User: The target is a DUF465 domain-containing protein from Pseudomonadota, possibly just one domain of it: MNAPTEMSHEDVLRVKLEVLRREHRDLDAAIGALQEAVNPDQLTLRRLKKQKLALKDEISRIEDELTPDIIA

The starting design is an 82-residue minibinder: QDEDLLEELYRANFRAAPRSFNLFRIFLHQARRARRARADRETVRGNLAMVAYFGKIFLTRALILLPVAIIIRRHRQRERRQ

Modelled complex:
């Protein structure tokens, strides 16, 4: 708090989390758009869904590290 | 020292940038397929809007990578001399 030029481990995790959350949101939008497309590539769609799950897992790990109480 | 923050920002964007470019390419391909199939104009326009969006995201991430890469290169040069 009184060291604004030095990042804490928590601050680094929060920066990473914001980038990952944006990626997850973008991937979710892409999957939705492909599901509405004319004759979408089903292999591509499956791969993006798998990537979305992997991103969700990474996001959850970081959120748990920032707030380790899993219920509240 | 802010090099740890800049390195993490670089790493996150370095991993994300090719994914954004891949999404750009996917929707470019989908837009071409929809035009060939004579899909309605809203479907083609929707695909092109996604092309523009992910193109912008890719460029934004690429613009972050350049200055951070310069800083990382300078640190590597110092480490080799030490």
């Amino acid at each position: 708090m009184n060291a604004p030029t030095e990042m804490s481990h928590e601050d680094v995790l929060r920066v990473k989390l914001e980038v990952l959350r944006r990626e997850h949101r973008d991937l979710d939008a892409a999957i939705g758009a492909l599901q509405e497309a004319v004759n979408p590539d089903q292999l591509t769609l499956r791969r993006l869904k798998k990537q979305k799950l992997a991103l969700k897992d990474e996001i959850s790990r970081i959120e748990d590290e920032l707030t380790p109480d899993i219920i509240a | 020292q802010d090099e740890d923050l800049l390195e993490e920002l670089y790493r996150a964007n370095f991993r994300a940038a090719p994914r954004s470019f891949n999404l750009f390419r996917i929707f470019l391909h989908q837009a071409r397929r929809a035009r060939r199939a004579r899909a309605d104009r809203e479907t083609v326009r929707g695909n092109l809007a996604m092309v523009a969006y992910f193109g912008k995201i890719f460029l934004t991430r690429a613009l972050i990578l350049l200055p951070v890469a310069i800083i990382i290169r300078r640190h590597r040069q110092r480490e080799r001399r030490q």

Where is the site?

Advisor: It covers the target's helical surface from His9 to Leu34 and from Thr44 to Glu58, plus loops at Thr5 to Ser8 and Ala37 to Asp41. All structures and outcomes here are computed, so real binding may differ.

User: The first trial combines Gln1Gly, at the binder's tip, with Thr60Glu in helix 2. What do the old residues touch?

Advisor: That is unclear, because the starting design cannot be placed reliably on the target. The pair is predicted to stabilize the complex greatly, and this design becomes the current lead. Gly1 grazes target Ser8, and Glu60 forms a salt bridge with target Arg22. That charge pairing is a plausible anchor, but neither edit is tested alone.

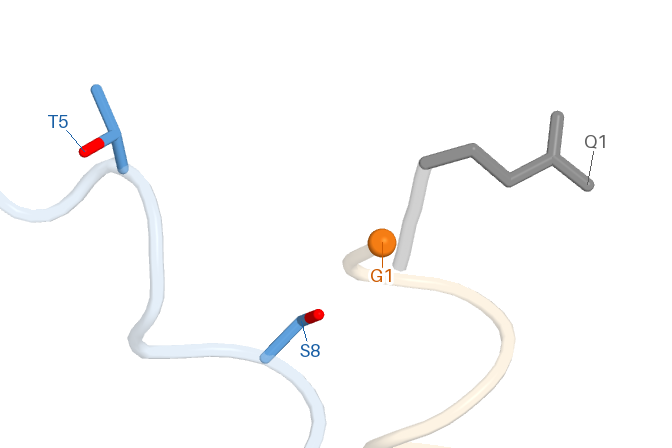
Gln1Gly near target Thr5 and Ser8, with the old side chain in gray, the new one in orange and target residues in blue. Dashes in these pictures mark polar contacts in a single prediction; only those that persist from model to model count as bonds in the text.

User: Arg33 in helix 1 rests against target Asn39 and hydrogen-bonds to its backbone. What does Arg33Lys do?

Advisor: It scores above the current lead and is carried forward. Lysine keeps the hydrogen bond without the packing, while binder Met50 gains contact with target Ala33. A slimmer donor may let the helices settle closer.

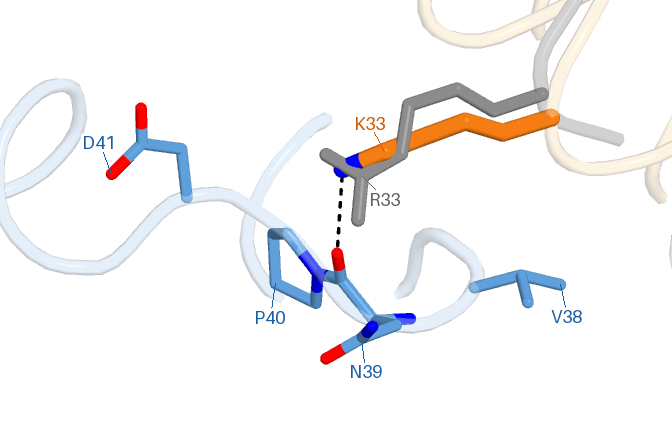
Arg33Lys beside the target loop from Val38 to Asp41.

User: Arg61 in helix 2 sits near another positive charge, target Arg22. How does Arg61Tyr fare?

Advisor: The edit is predicted to destabilize the complex. Tyrosine only brushes Arg22. Binder Arg19 gains a hydrogen bond to target Gln51, but binder Glu8 loses its packing against target Lys16. Removing a like charge evidently isn't enough, and the contacts give no clear reason.

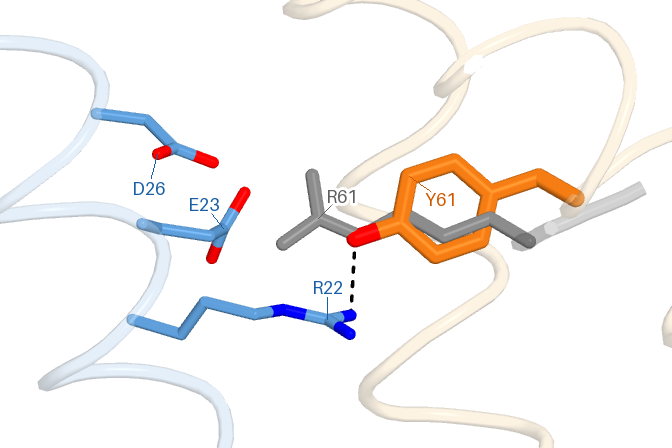
Arg61Tyr with target Arg22, Glu23 and Asp26.

User: Tyr53 in helix 2 lies against target Asp26 and hydrogen-bonds to it. What about Tyr53Lys?

Advisor: That scores below the current lead. Lysine could in principle pair with an aspartate, but it only skims target Asp26 and Ala29. The tyrosine's combination of a broad ring and a well-placed hydroxyl probably matters more than charge.

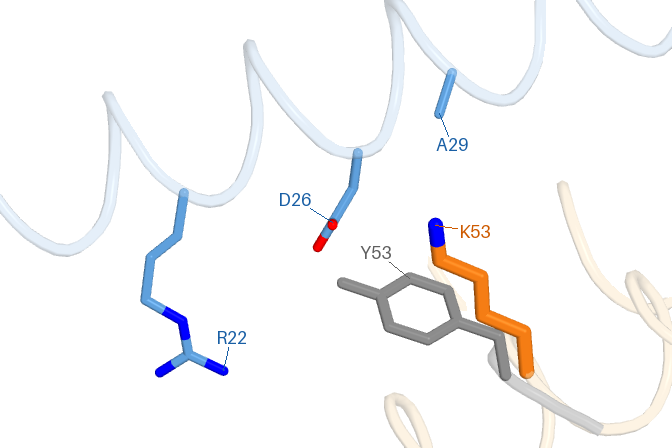
Tyr53Lys with target Arg22, Asp26 and Ala29.

User: Next is Asn47Tyr in helix 2, where the asparagine makes light contact with target Ala37.

Advisor: A large destabilization of the complex is predicted. Tyrosine merely grazes target Ala33 and Ala37, while binder Gln30 and Met50 lose their packing against Ala37 and Ala33, respectively. Binder Leu5 also leaves target Asp11. The bulky ring may disturb its neighbors' fit.

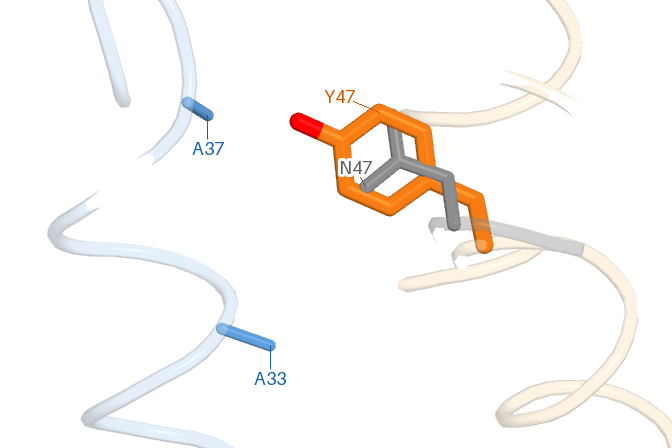
Asn47Tyr near target Ala33 and Ala37.

User: Phe54 in helix 2 covers target Asp26 and Ala30. What happens with Phe54Leu?

Advisor: The design scores below the current lead. Leucine keeps no lasting contact with the target. It is still hydrophobic, but probably lacks the reach and flat face to cover this shallow spot.

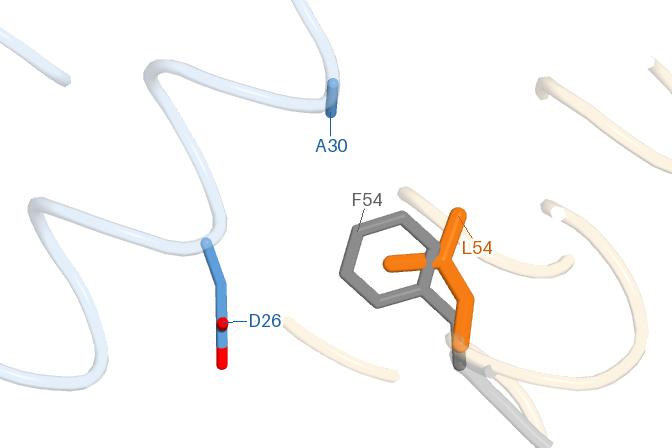
Phe54Leu opposite target Asp26 and Ala30.

User: And Met50Leu, one turn earlier? The methionine lies across target Ala29 and Ala33.

Advisor: This edit is predicted to destabilize the complex. Only a faint contact with Ala33 remains. Alanines protrude very little, so methionine's long, flexible chain likely reaches them better than branched leucine does.

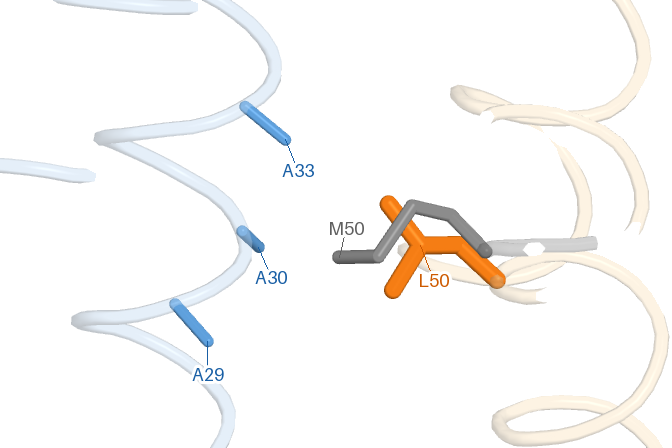
Met50Leu with target Ala29, Ala30 and Ala33.

User: In helix 1, Phe27 sits against target Ala30, Ala33 and Leu34. How does Phe27Ile compare?

Advisor: It scores below the current lead. Isoleucine just brushes the alanines and loses Leu34. Binder Leu23, Phe54 and Ile57 pick up contacts, but binder Met50 and Tyr53 lose packing. The ring seems to fill this hydrophobic patch and keep nearby side chains in register.

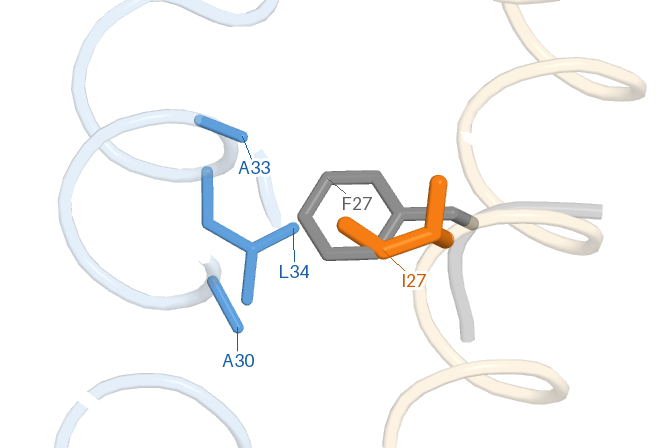
Phe27Ile facing target Ala30, Ala33 and Leu34.

User: Ile57 in helix 2 lightly touches target Arg22 and Asp26. What does Ile57Val do?

Advisor: It is predicted to stabilize the complex, and the design takes over as the current lead. Valine nestles against Arg22. It keeps isoleucine's branching with one carbon fewer, which may allow a snugger fit beside the arginine.

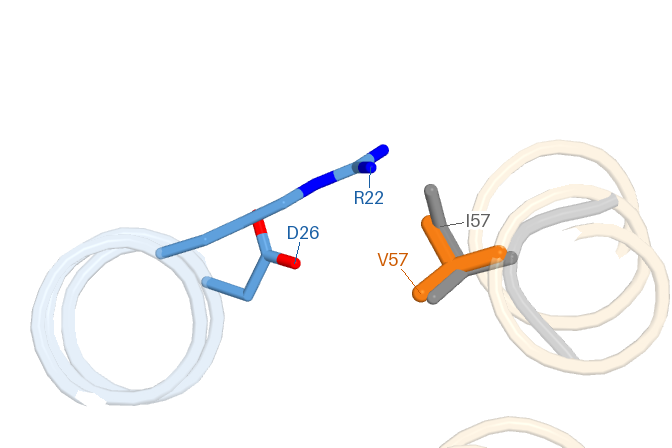
Ile57Val with target Arg22 and Asp26.

User: Asn47Tyr now comes up on this lead, where Asn47 still grazes target Ala37. What is the outcome?

Advisor: It scores far below the current lead. This time tyrosine does pack against Ala37, and binder Met50 gains target Ala29. However, binder Gln30 loses both Ala37 and its hydrogen bond to the backbone of target Val38, and binder Glu8 loses target Lys16. The ring's own contact seems to come at Gln30's expense.

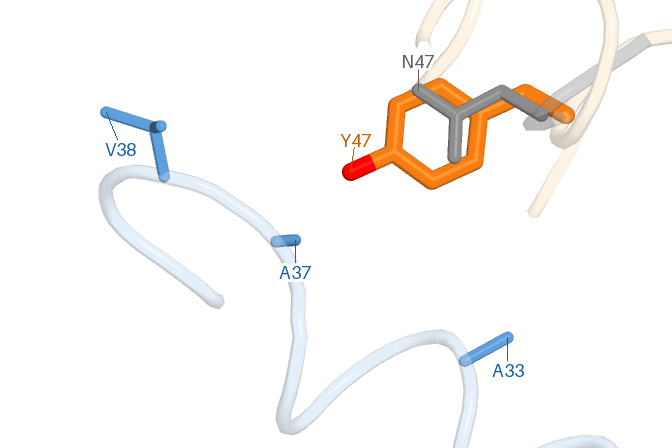
Asn47Tyr with target Ala33, Ala37 and Val38.

User: Ala16 in helix 1 is tucked against target Glu23. What about Ala16Ser?

Advisor: The prediction is that it destabilizes the complex. Serine's contact with Glu23 is marginal, and binder Leu5 shifts from target Asp11 to Met7. The hydroxyl finds no hydrogen bond on the target, and serine favors helices less than alanine does, so either could contribute.

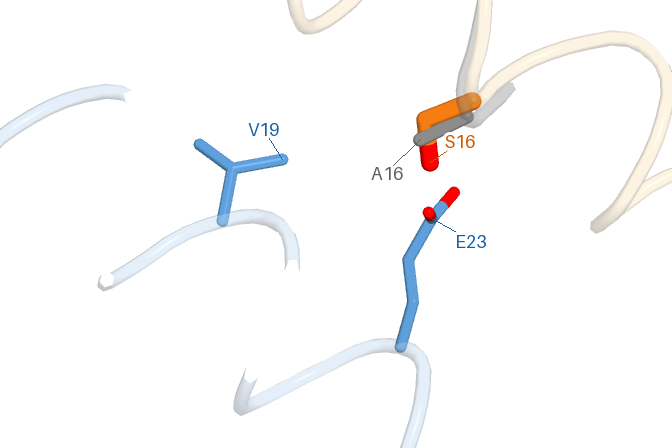
Ala16Ser near target Val19 and Glu23.

User: The next trial pairs Asp4Tyr with Tyr53Glu. Asp4 in helix 1 skims target Val12, and Tyr53 has its packing and hydrogen bond with target Asp26.

Advisor: Together they score far below the current lead. Neither new residue holds a contact with the target, and binder Glu8 loses its packing against target Lys16. Glutamate gives up the ring, as lysine did, and may also be repelled by Asp26. Still, Asp4Tyr could share the blame.

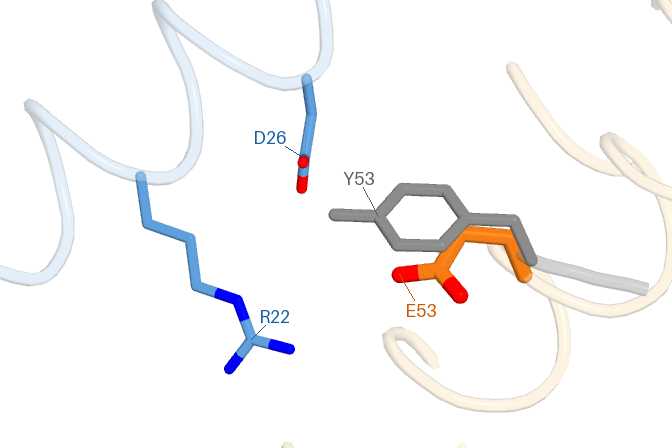
Tyr53Glu with target Arg22 and Asp26.

User: What about Arg15Lys with Asn47Tyr? Arg15 in helix 1 is close to the like-charged target Lys16, and Asn47 brushes target Ala37.

Advisor: The pair is predicted to destabilize the complex severely. Lys15 grazes target Glu23 and Tyr47 grazes Ala37, while binder Gln30 again loses Ala37 and the Val38 backbone. Since Asn47Tyr alone causes a large drop, this trial says little about Arg15Lys.

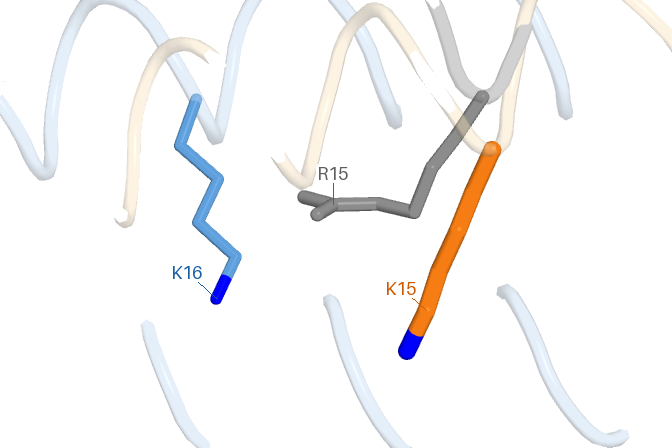
Arg15Lys near target Lys16.

User: Gln30 itself, in helix 1, lies against target Leu34 and Ala37 and hydrogen-bonds to the Val38 backbone. What does Gln30Tyr do?

Advisor: It scores far below the current lead, and the binder can no longer be positioned with confidence. With no dependable contacts to read, the likeliest explanation is that a rigid ring cannot reproduce the slender amide's fit where the target helix turns into a loop.

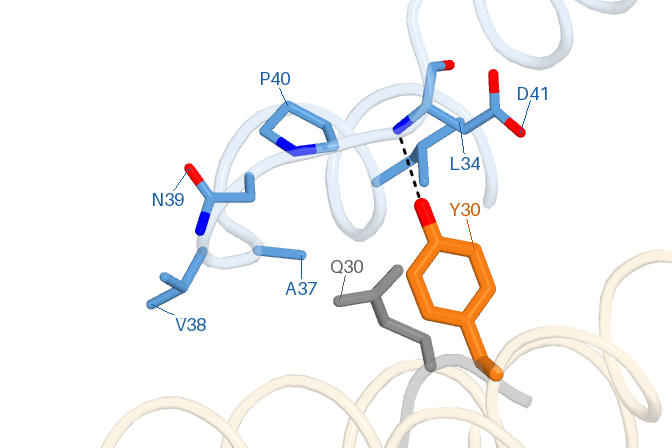
Gln30Tyr with target Leu34 and the loop from Ala37 to Asp41.

User: Phe54Tyr adds a hydroxyl to the ring that covers target Asp26 and Ala30. How does it fare?

Advisor: It is predicted to destabilize the complex by a wide margin. Tyrosine keeps Ala30 and hydrogen-bonds to the Asp26 backbone, but no longer packs against that residue. Accommodating the hydroxyl may shift the ring. Taken with the leucine result, this suggests the spot needs a flat side chain that is also nonpolar.

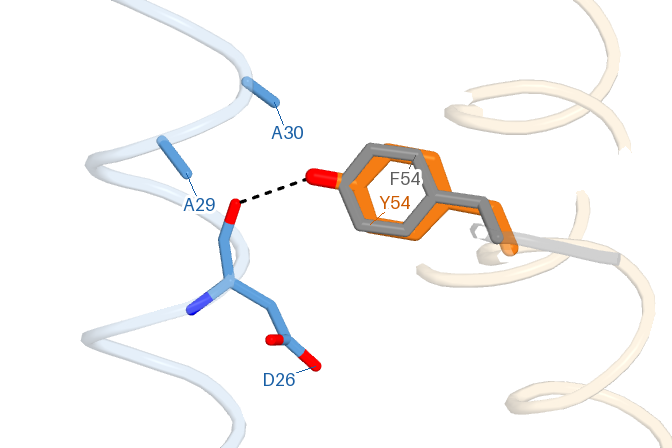
Phe54Tyr with target Asp26, Ala29 and Ala30.

User: Asp2Gln and Pro18Ala come together in helix 1, where neither old residue makes a persistent target contact. What happens?

Advisor: The pair scores above the current lead and replaces it. Gln2 lies against target Glu6 and hydrogen-bonds to the Met7 backbone, while Ala18 stays out of contact. Binder Glu8 and Arg15 gain salt bridges with target Lys16 and Glu58, respectively, and binder Arg19 hydrogen-bonds to target Gln51, though binder Leu5 and Ala12 lose some packing. Removing a negative charge near Glu6 may help, as may removing a proline from a helix. The trial cannot separate the two.

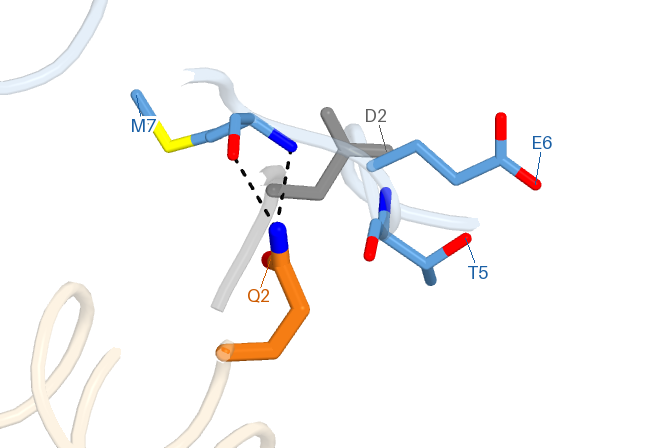
Asp2Gln with target Thr5, Glu6 and Met7, with the old binder laid onto the new pose.

User: Asn22 in helix 1 has no regular partner on the target. What does Asn22Glu do?

Advisor: It scores about level with the current lead, which stays in place. Glu22 forms a salt bridge with target Arg47. Its benefit may be offset by the cost of pulling both charges away from water.

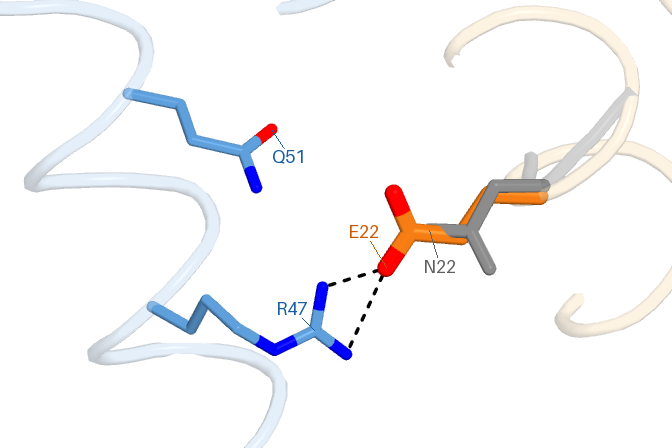
Asn22Glu with target Arg47 and Gln51.

User: Which design is best overall?

Advisor: The one carrying Gln1Gly, Asp2Gln, Pro18Ala, Arg33Lys, Ile57Val and Thr60Glu. It scores far above the start and has a confidently predicted interface. Its sequence is: GQEDLLEELYRANFRAAARSFNLFRIFLHQARKARRARADRETVRGNLAMVAYFGKVFLERALILLPVAIIIRRHRQRERRQ

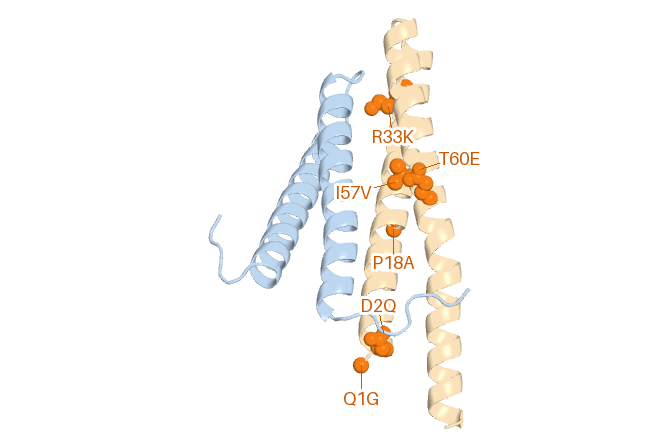
The final complex, with the target in pale blue, the binder in pale orange and side chains that differ from the start as orange spheres.

User: What does this target want from a binder?

Advisor: The predictions favor broad or long hydrophobic side chains over the target's alanine-rich helix face. Binder Phe27, Met50 and Phe54 cover it, while Leu23 and Ile26 extend the patch toward target Leu48. Binder Tyr53 supplies both a ring and a hydrogen bond for target Asp26.

At the target's Val38 and Asn39, they favor slender backbone hydrogen-bond donors, binder Gln30 and Lys33. Around target Arg22, the best design has Glu60 and the compact Val57, although the valine's contact does not persist in the final model. Along helix 1, binder Ala16 is preferred to serine, Glu8 pairs with target Lys16, Arg15 and Arg19 pair with target Glu23, and Gln2 reaches the Met7 backbone.

The predictions argue against tyrosine at binder positions 30, 47 and 54, shorter branched residues at 27, 50 and 54, and trading Tyr53 for a charge. They also show that adding a polar bond or removing a like charge is no guarantee of a gain, and they generally favor keeping the existing packing intact.